Side-chain replacements in a nanobody directed at a DUF302 protein

The target was a DUF302 domain-containing protein from Capnocytophaga canimorsus. Its binding site was mostly helical, with some loop residues, and mixed nonpolar side chains with polar and charged ones.

Target sequence: MRTFLLLFMSLLLPTTLFSQDTCTTSHSVVSSYDFDETLKRLKLTFEEKNLTLFAEIDHTAHAEKVSLPLTSATVLLVGNPKAGTPLMQQNVEIAIELPLKILVFKKEGTAQVYVHFKKLVPLAKQYFSSNDAQLHASLKQIENTMIRFIEQTVMEK

The binder was a 117-residue nanobody with this starting sequence: QLQLVESGGGLVQAGGSMRLSCAASGFKHIFVMGWHRQAPGKQRELVAKINFFEEEYDDSVKGRFTISRDNTKNTVYLQMNSLKVEDTAVYYCAAEALKGGKAVLYWGQGTQVTVSS

Structure prediction before any mutation:
Amino acid sequence: MRTFLLLFMSLLLPTTLFSQDTCTTSHSVVSSYDFDETLKRLKLTFEEKNLTLFAEIDHTAHAEKVSLPLTSATVLLVGNPKAGTPLMQQNVEIAIELPLKILVFKKEGTAQVYVHFKKLVPLAKQYFSSNDAQLHASLKQIENTMIRFIEQTVMEK
Amino acid sequence: QLQLVESGGGLVQAGGSMRLSCAASGFKHIFVMGWHRQAPGKQRELVAKINFFEEEYDDSVKGRFTISRDNTKNTVYLQMNSLKVEDTAVYYCAAEALKGGKAVLYWGQGTQVTVSS
Repeated sequence: MRTFLLLFMSLLLPTTLFSQDTCTTSHSVVSSYDFDETLKRLKLTFEEKNLTLFAEIDHTAHAEKVSLPLTSATVLLVGNPKAGTPLMQQNVEIAIELPLKILVFKKEGTAQVYVHFKKLVPLAKQYFSSNDAQLHASLKQIENTMIRFIEQTVMEK
Repeated sequence: QLQLVESGGGLVQAGGSMRLSCAASGFKHIFVMGWHRQAPGKQRELVAKINFFEEEYDDSVKGRFTISRDNTKNTVYLQMNSLKVEDTAVYYCAAEALKGGKAVLYWGQGTQVTVSS
């Protein structure tokens, strides 16, 4: 009876809540559009907002070439040298994280499309002193701007 | 010391053009710079602002005013064309930064723009 009660309380304490990644290091947006339309709209927004598309990595096409199935998944490599160059001037090692990567994917077994990317502030944190308040404020402003661009592009108003 | 220094104001006839400049010094990183104006008896209002990606304009100046930025000098410009008497105001340069997640504005001393009919 005592052992059964302990097991029951253990099952009522969802380890998933303690292990659940409420990840502050990444951001995900549900798209109101299908996969191809989401990609098209994002590319148009990036061009309009002075963001260079450096590369497009179609993981699904690459998987198909080796006869492996993969849900629709494409990574857009986007950046702006005006924003990125000052960061690399302070610490060139951050260049490994740039340009930013925007993943567009269809959730397996559904029609739902997501736009997923790492947040700039957590990503950049390891490359700069925490004491540089102006730099971190600028990073947060850039991060908020990127989130807004993506949300405005893929979310129905 | 953190400073914003405006230049280029003065008197101009309606329909004319004028260019304002603002140099920022003492700032390491400025994401957003802009221009506000205050006409006599009115509240200070946004005219235009610029970051690395986009520009924003008040509806009353769209198509007539152009904001631009020289990132190598932390200098922002306002090209004002087709000026109207109602554009008469003190124009303030601003730099925007976040502090504790909230926007904080730093201001210049202002430059007078007077548009005569």

All structures and all judgements of binding came from computation, and none from measurement. Residues were numbered sequentially along each chain, without an antibody scheme.

In the starting model, the binder's CDR1 lay against target Gln90 and the stretch from Asp132 to Thr145. CDR2 reached target residues around Leu51, Asn80 and Phe149, while CDR3 sat beside target Gln141. Each variant was made from, and compared with, the best design so far, called the working design. Replacements always refer to the binder.

Judged against the starting design, Phe53Ala/Leu98Thr conferred greatly diminished predicted binding. Phe53 in CDR2 had rested against target Leu51, Asn80, Ala83, Ile142, Thr145 and Phe149, and Leu98 in CDR3 against target Ala137, Lys140 and Gln141. The variant could not be placed reliably on the target. Both replacements removed nonpolar surface, so either could have been responsible.

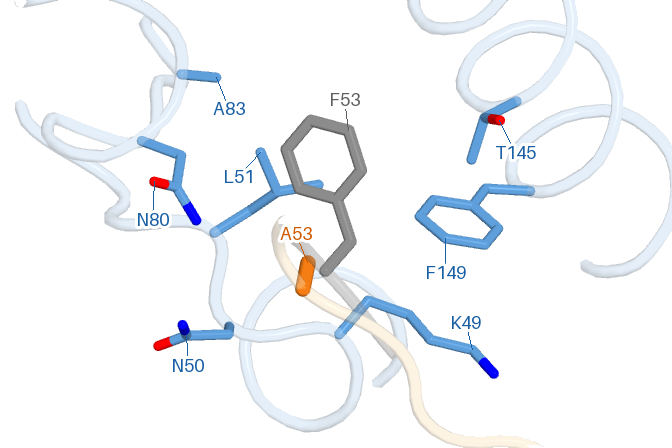
Phe53Ala laid onto the earlier pose, with the old side chain gray, the new one orange and target residues, including Leu51, Asn80 and Phe149, blue. Only one of the repeated predictions is pictured each time, with dashes for its possible hydrogen bonds; the text goes by what most predictions agree on, which may be fewer bonds.

Carrying Glu54Met/Leu98Tyr, the nanobody was predicted to be a much weaker binder than the working design. Glu54 in CDR2 had formed salt bridges with target Lys49 and Arg148 and touched Phe149. Methionine could not supply that charge, and tyrosine added bulk at position 98, but no dependable bound structure emerged.

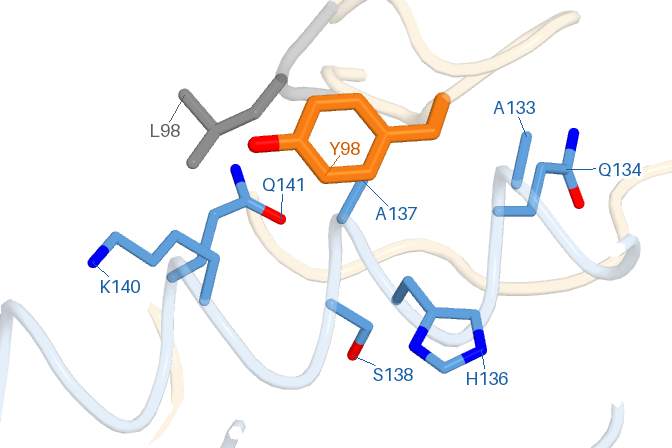
Leu98Tyr superimposed on the earlier pose, near target Ala137, Lys140 and Gln141.

Asn51Val rendered the binder far less potent in the prediction. Binder Asn51, in CDR2, had made no steady target contact, yet the variant's placement became uncertain. The contacts did not explain this, although the asparagine may have supported the shape of its loop.

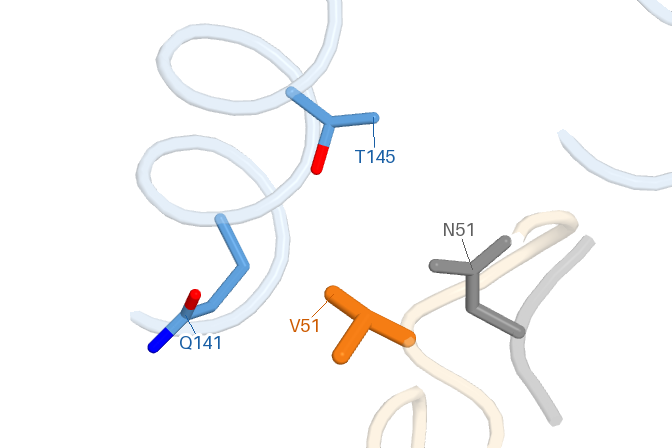
Asn51Val, with target Gln141 and Thr145.

Following Lys28Leu/Phe31Gln, predicted affinity decreased sharply. In CDR1, Lys28 had paired with target Asp132 and made a backbone hydrogen bond to Gln134, while Phe31 had covered target Gln141, Ile142 and Thr145. No trustworthy complex was obtained, and the loss of the charge could not be separated from that of the ring.

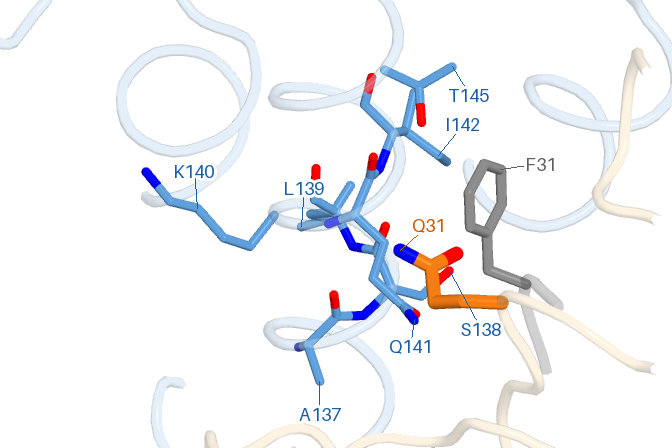
Phe31Gln laid onto the earlier pose, beside target Gln141, Ile142 and Thr145.

Against the working design, Lys28Leu/Phe53Gln conferred much poorer computed binding. It removed the charge facing target Asp132 and offered a polar amide to the largely nonpolar patch around target Leu51 and Phe149. Either change might have accounted for the lack of a settled binding orientation.

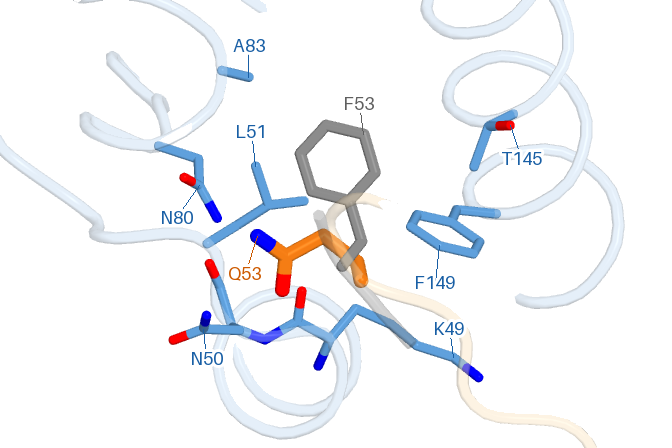
Phe53Gln superimposed on the earlier pose, near target Leu51, Asn80 and Phe149.

With His29Phe/Ile30Leu, the nanobody was predicted to be a stronger binder, and it became the working design. His29 in CDR1 had hydrogen-bonded to target Gln90 and touched Gln134 and Leu135. Phenylalanine gave up the Gln90 bond but lay against target Pro86, Leu87, Leu135, Ser138 and Ile142, keeping a backbone hydrogen bond to Gln134 and adding one to Ser138. Binder Leu30, whose predecessor had no steady contact, only grazed the target. Elsewhere, binder Phe27 gained contact with target Gln134, and binder Phe53 with target Lys49. A nonpolar ring plausibly suited the surroundings of position 29, though neither replacement was tested alone.

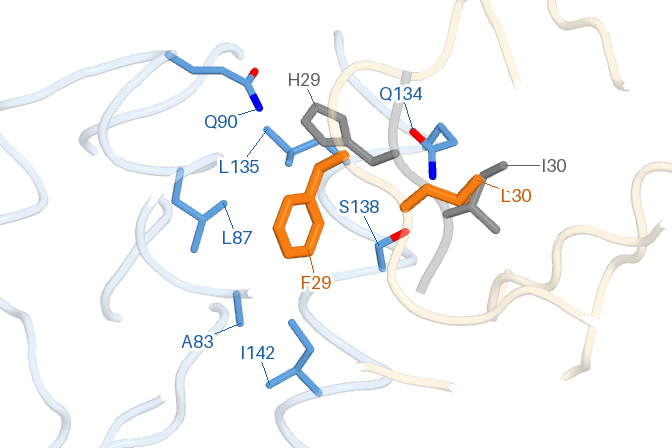
His29Phe/Ile30Leu among target Leu87, Gln90, Leu135, Ser138 and Ile142.

Phe53Trp/Ala97Ser made the binder more potent as modelled, and both replacements were carried forward. The larger ring reached target Thr145 and Met146 but gave up contact with Lys49 and a backbone hydrogen bond to Asn50. Binder Phe52 also lost its backbone hydrogen bond to target Asn80. Ser97 in CDR3, like the alanine, merely brushed target Ala137 and Gln141, and now also Gln134. This comparison alone could not assign the gain.

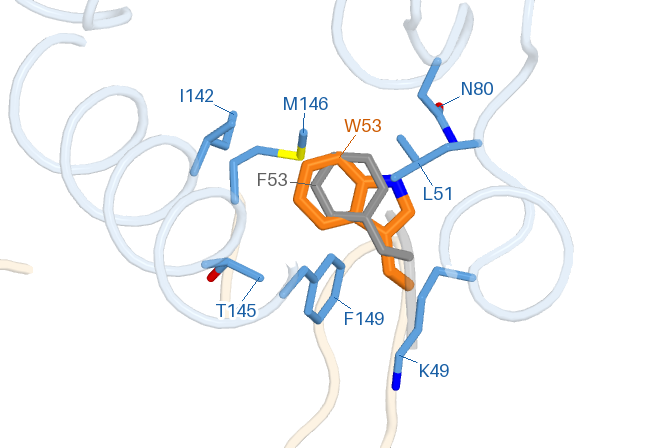
Phe53Trp, with target Leu51, Thr145, Met146 and Phe149.

After Val32Leu/Glu96Tyr, computed affinity fell below that of the working design. Position 32 in CDR1 still only skimmed target Gln141, and position 96 in CDR3 kept its backbone hydrogen bond to that residue. The contacts left the decline unexplained.

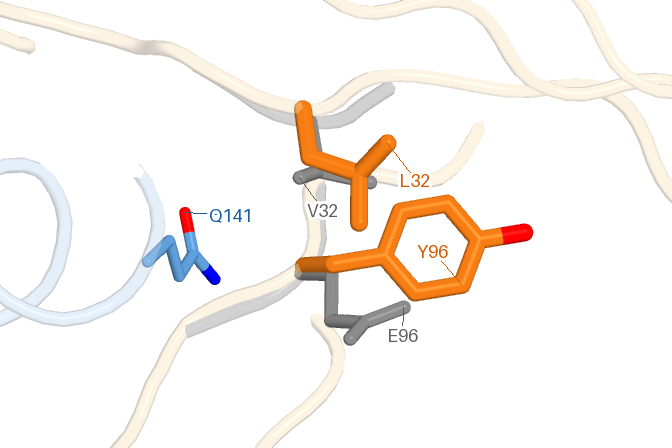
Val32Leu/Glu96Tyr beside target Gln141.

Judged against the working design, Phe29Trp/Leu30Gly greatly diminished predicted binding. Binder Phe29 had nestled among target Pro86, Leu87, Leu135 and Ile142, whereas the variant had no well-defined placement. Tryptophan may have been too large for that space, or glycine may have loosened the loop.

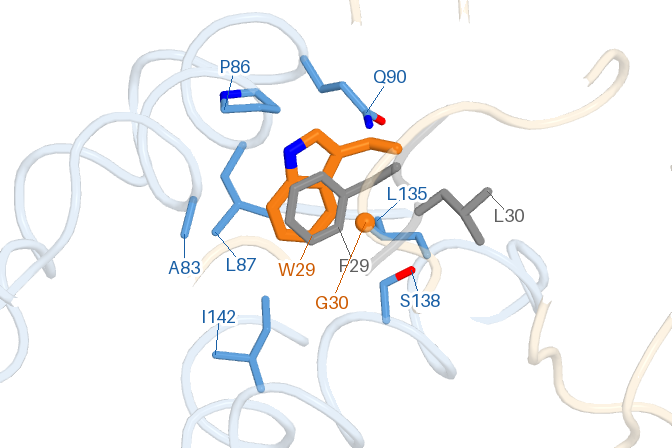
Phe29Trp/Leu30Gly near target Pro86, Leu87, Leu135 and Ile142.

Carrying Ser97Val, the nanobody was expected to be a weaker binder. Valine pressed against target Gln134, which serine had scarcely reached, but binder Phe31 lost contact with target Ser138. The branched side chain may have disturbed the seating of CDR1.

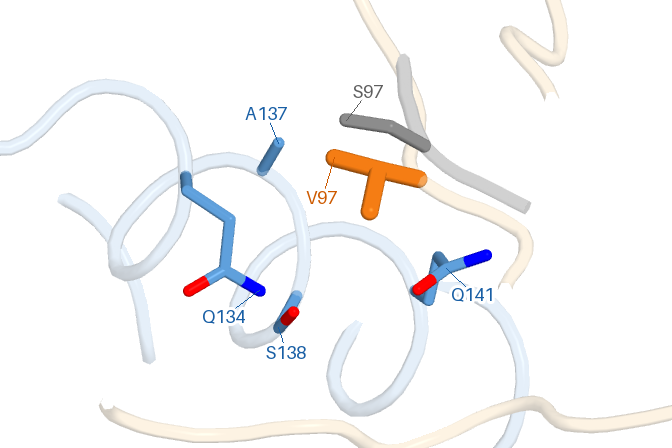
Ser97Val, with target Gln134, Ala137, Ser138 and Gln141.

Trp53Phe rendered the binder far more potent in the prediction and gave the new working design. Phenylalanine relinquished target Met146 and touched Ala83, and binder Phe52 recovered its backbone hydrogen bond to target Asn80. The smaller ring apparently let CDR2 sit better. This design differed from the His29Phe/Ile30Leu design only by Ala97Ser, which implied that serine had supplied the earlier gain despite the tryptophan. Its faint contacts did not reveal how.

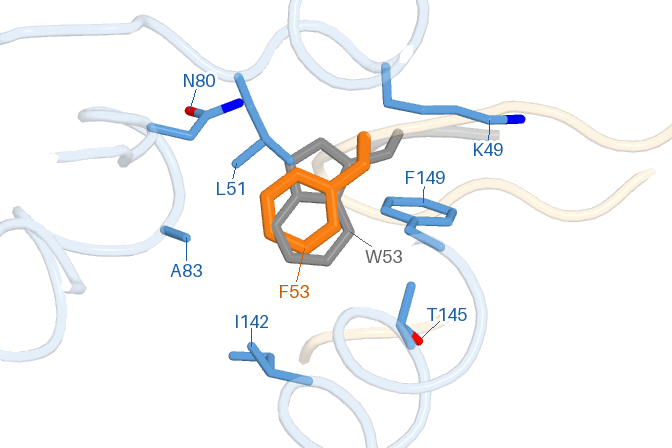
Trp53Phe among target Leu51, Asn80, Ala83 and Phe149.

Following Phe53Pro, predicted affinity dropped steeply. No reliable complex was found. Proline removed the aromatic ring that had spanned target Leu51, Ile142 and Phe149, and may also have distorted the loop backbone.

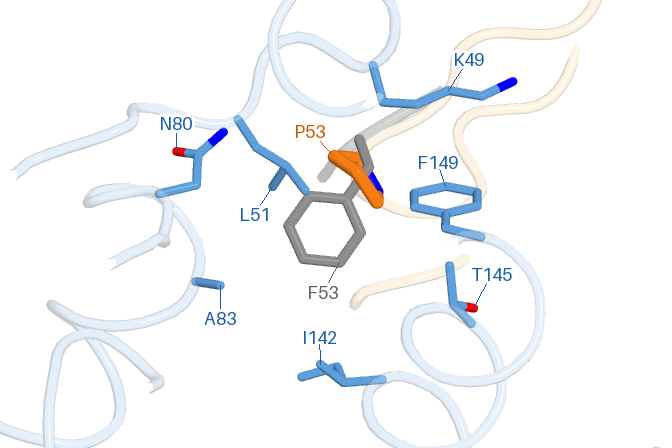
Phe53Pro near target Leu51, Ile142 and Phe149.

Relative to the working design, Phe53Arg/Leu98Tyr conferred much weaker modelled binding. Arginine brought a charge to the nonpolar patch, close to target Lys49, while tyrosine replaced a leucine that had lain along target Lys140 and Gln141. The binder's position was unresolved, so a charge mismatch remained only a plausible cause.

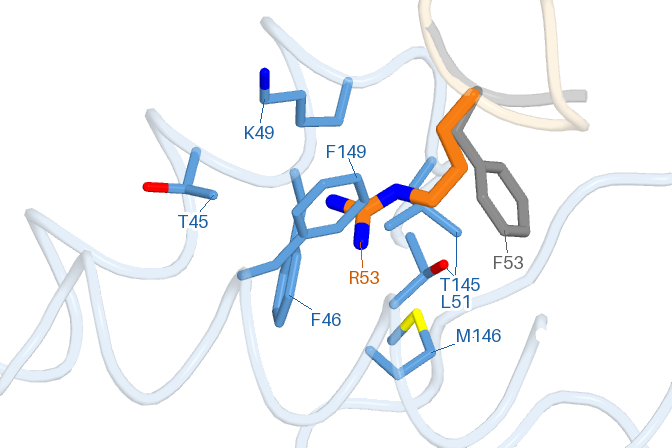
Phe53Arg laid onto the earlier pose, near target Lys49, Leu51, Met146 and Phe149.

With Phe31Tyr/Phe53His, the nanobody was predicted to be a far weaker binder. Histidine hydrogen-bonded to the backbone of target Lys49 but no longer reached Ala83, Ile142 or Thr145. Tyrosine gained a backbone hydrogen bond to target Ser138 and lost contact with Thr145. Binder Lys28 and Val32 made new contacts, while binder Phe52 and Glu96 lost their backbone hydrogen bonds and Leu98 left target Lys140. The new polar interactions apparently did not compensate for these losses.

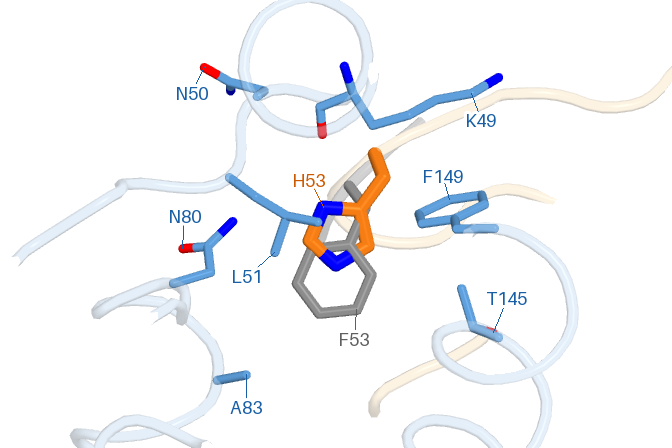
Phe53His, with target Lys49, Leu51, Asn80 and Phe149.

Phe29Tyr/Phe53Glu left the binder far less potent by computation. A hydroxyl was added to the ring that had faced target Leu87 and Leu135, and a carboxylate replaced the ring beside target Leu51 and Phe149. Either group could have been costly to bury, but there was no credible bound model to inspect.

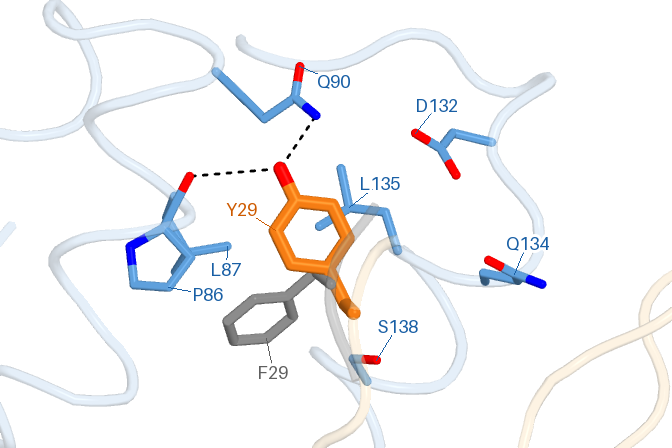
Phe29Tyr near target Pro86, Leu87, Gln90 and Leu135.

After Phe31Tyr/Phe53Trp, expected affinity decreased greatly. Tyrosine exchanged packing against target Thr145 for a hydrogen bond. Tryptophan lost target Ala83, and binder Phe52 lost both its bond to target Asn80 and its contact with Lys82. This echoed the earlier behaviour of tryptophan and left the effect of tyrosine uncertain.

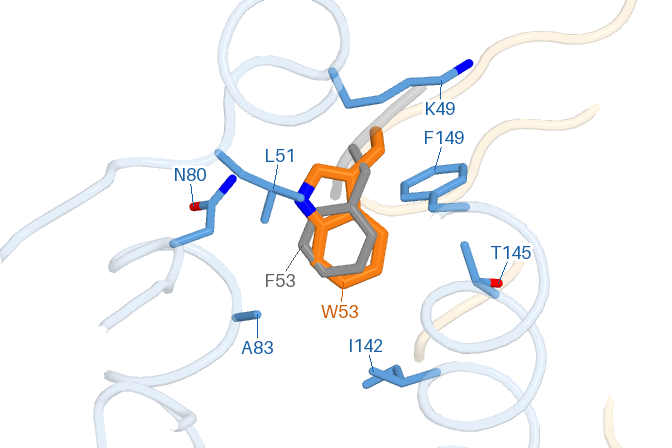
Phe53Trp beside target Leu51, Asn80, Ala83 and Phe149.

Judged against the working design, Phe53Val conferred greatly diminished predicted binding. Valine retained target Leu51, Asn80 and Phe149 but fell short of Ala83, Ile142 and Thr145, suggesting that nonpolar character was insufficient without the reach of the ring.

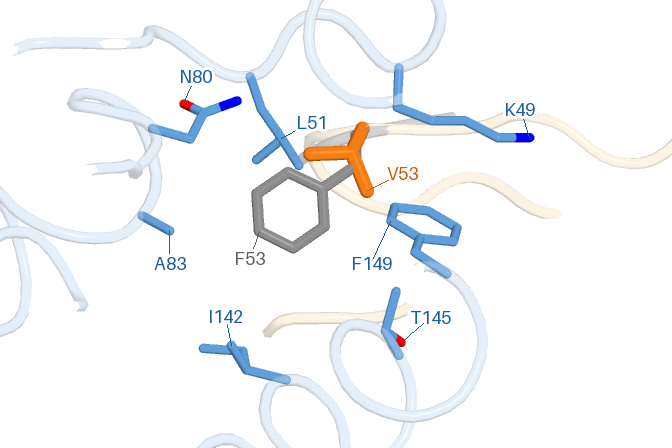
Phe53Val, with target Leu51, Ala83, Ile142, Thr145 and Phe149.

The best design overall carried His29Phe/Ile30Leu/Ala97Ser. It had a confidently modelled interface and was predicted to bind far better than the start.

Final sequence: QLQLVESGGGLVQAGGSMRLSCAASGFKFLFVMGWHRQAPGKQRELVAKINFFEEEYDDSVKGRFTISRDNTKNTVYLQMNSLKVEDTAVYYCAAESLKGGKAVLYWGQGTQVTVSS

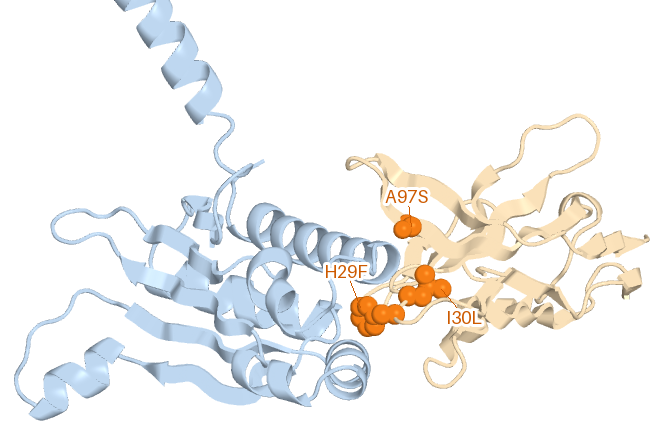
The final complex, with the target pale blue, the binder pale orange and the side chains that differ from the start as orange spheres.

Taken together, the predictions favored an interface carried by phenylalanines at binder positions 29, 31, 52 and 53. The evidence was clearest at 53, where phenylalanine, facing target Leu51, Ala83, Ile142 and Phe149, outperformed tryptophan, valine and proline in direct comparisons. Binder Phe29, accompanied by Leu30, suited the patch around target Leu87 and Leu135, while binder Phe31 covered target Gln141 and Ile142, and binder Phe52 bonded through the backbone to target Asn80. Around this core, the favored design kept Lys28 opposite target Asp132, Glu54 opposite target Lys49 and Arg148, and Glu96 and Leu98 beside target Gln141, although these were only ever replaced alongside another residue. The predictions also preferred serine at binder position 97 and asparagine at 51 to valine at either. They disfavored designs that shrank or enlarged the central rings or made them polar or charged, even when new hydrogen bonds formed.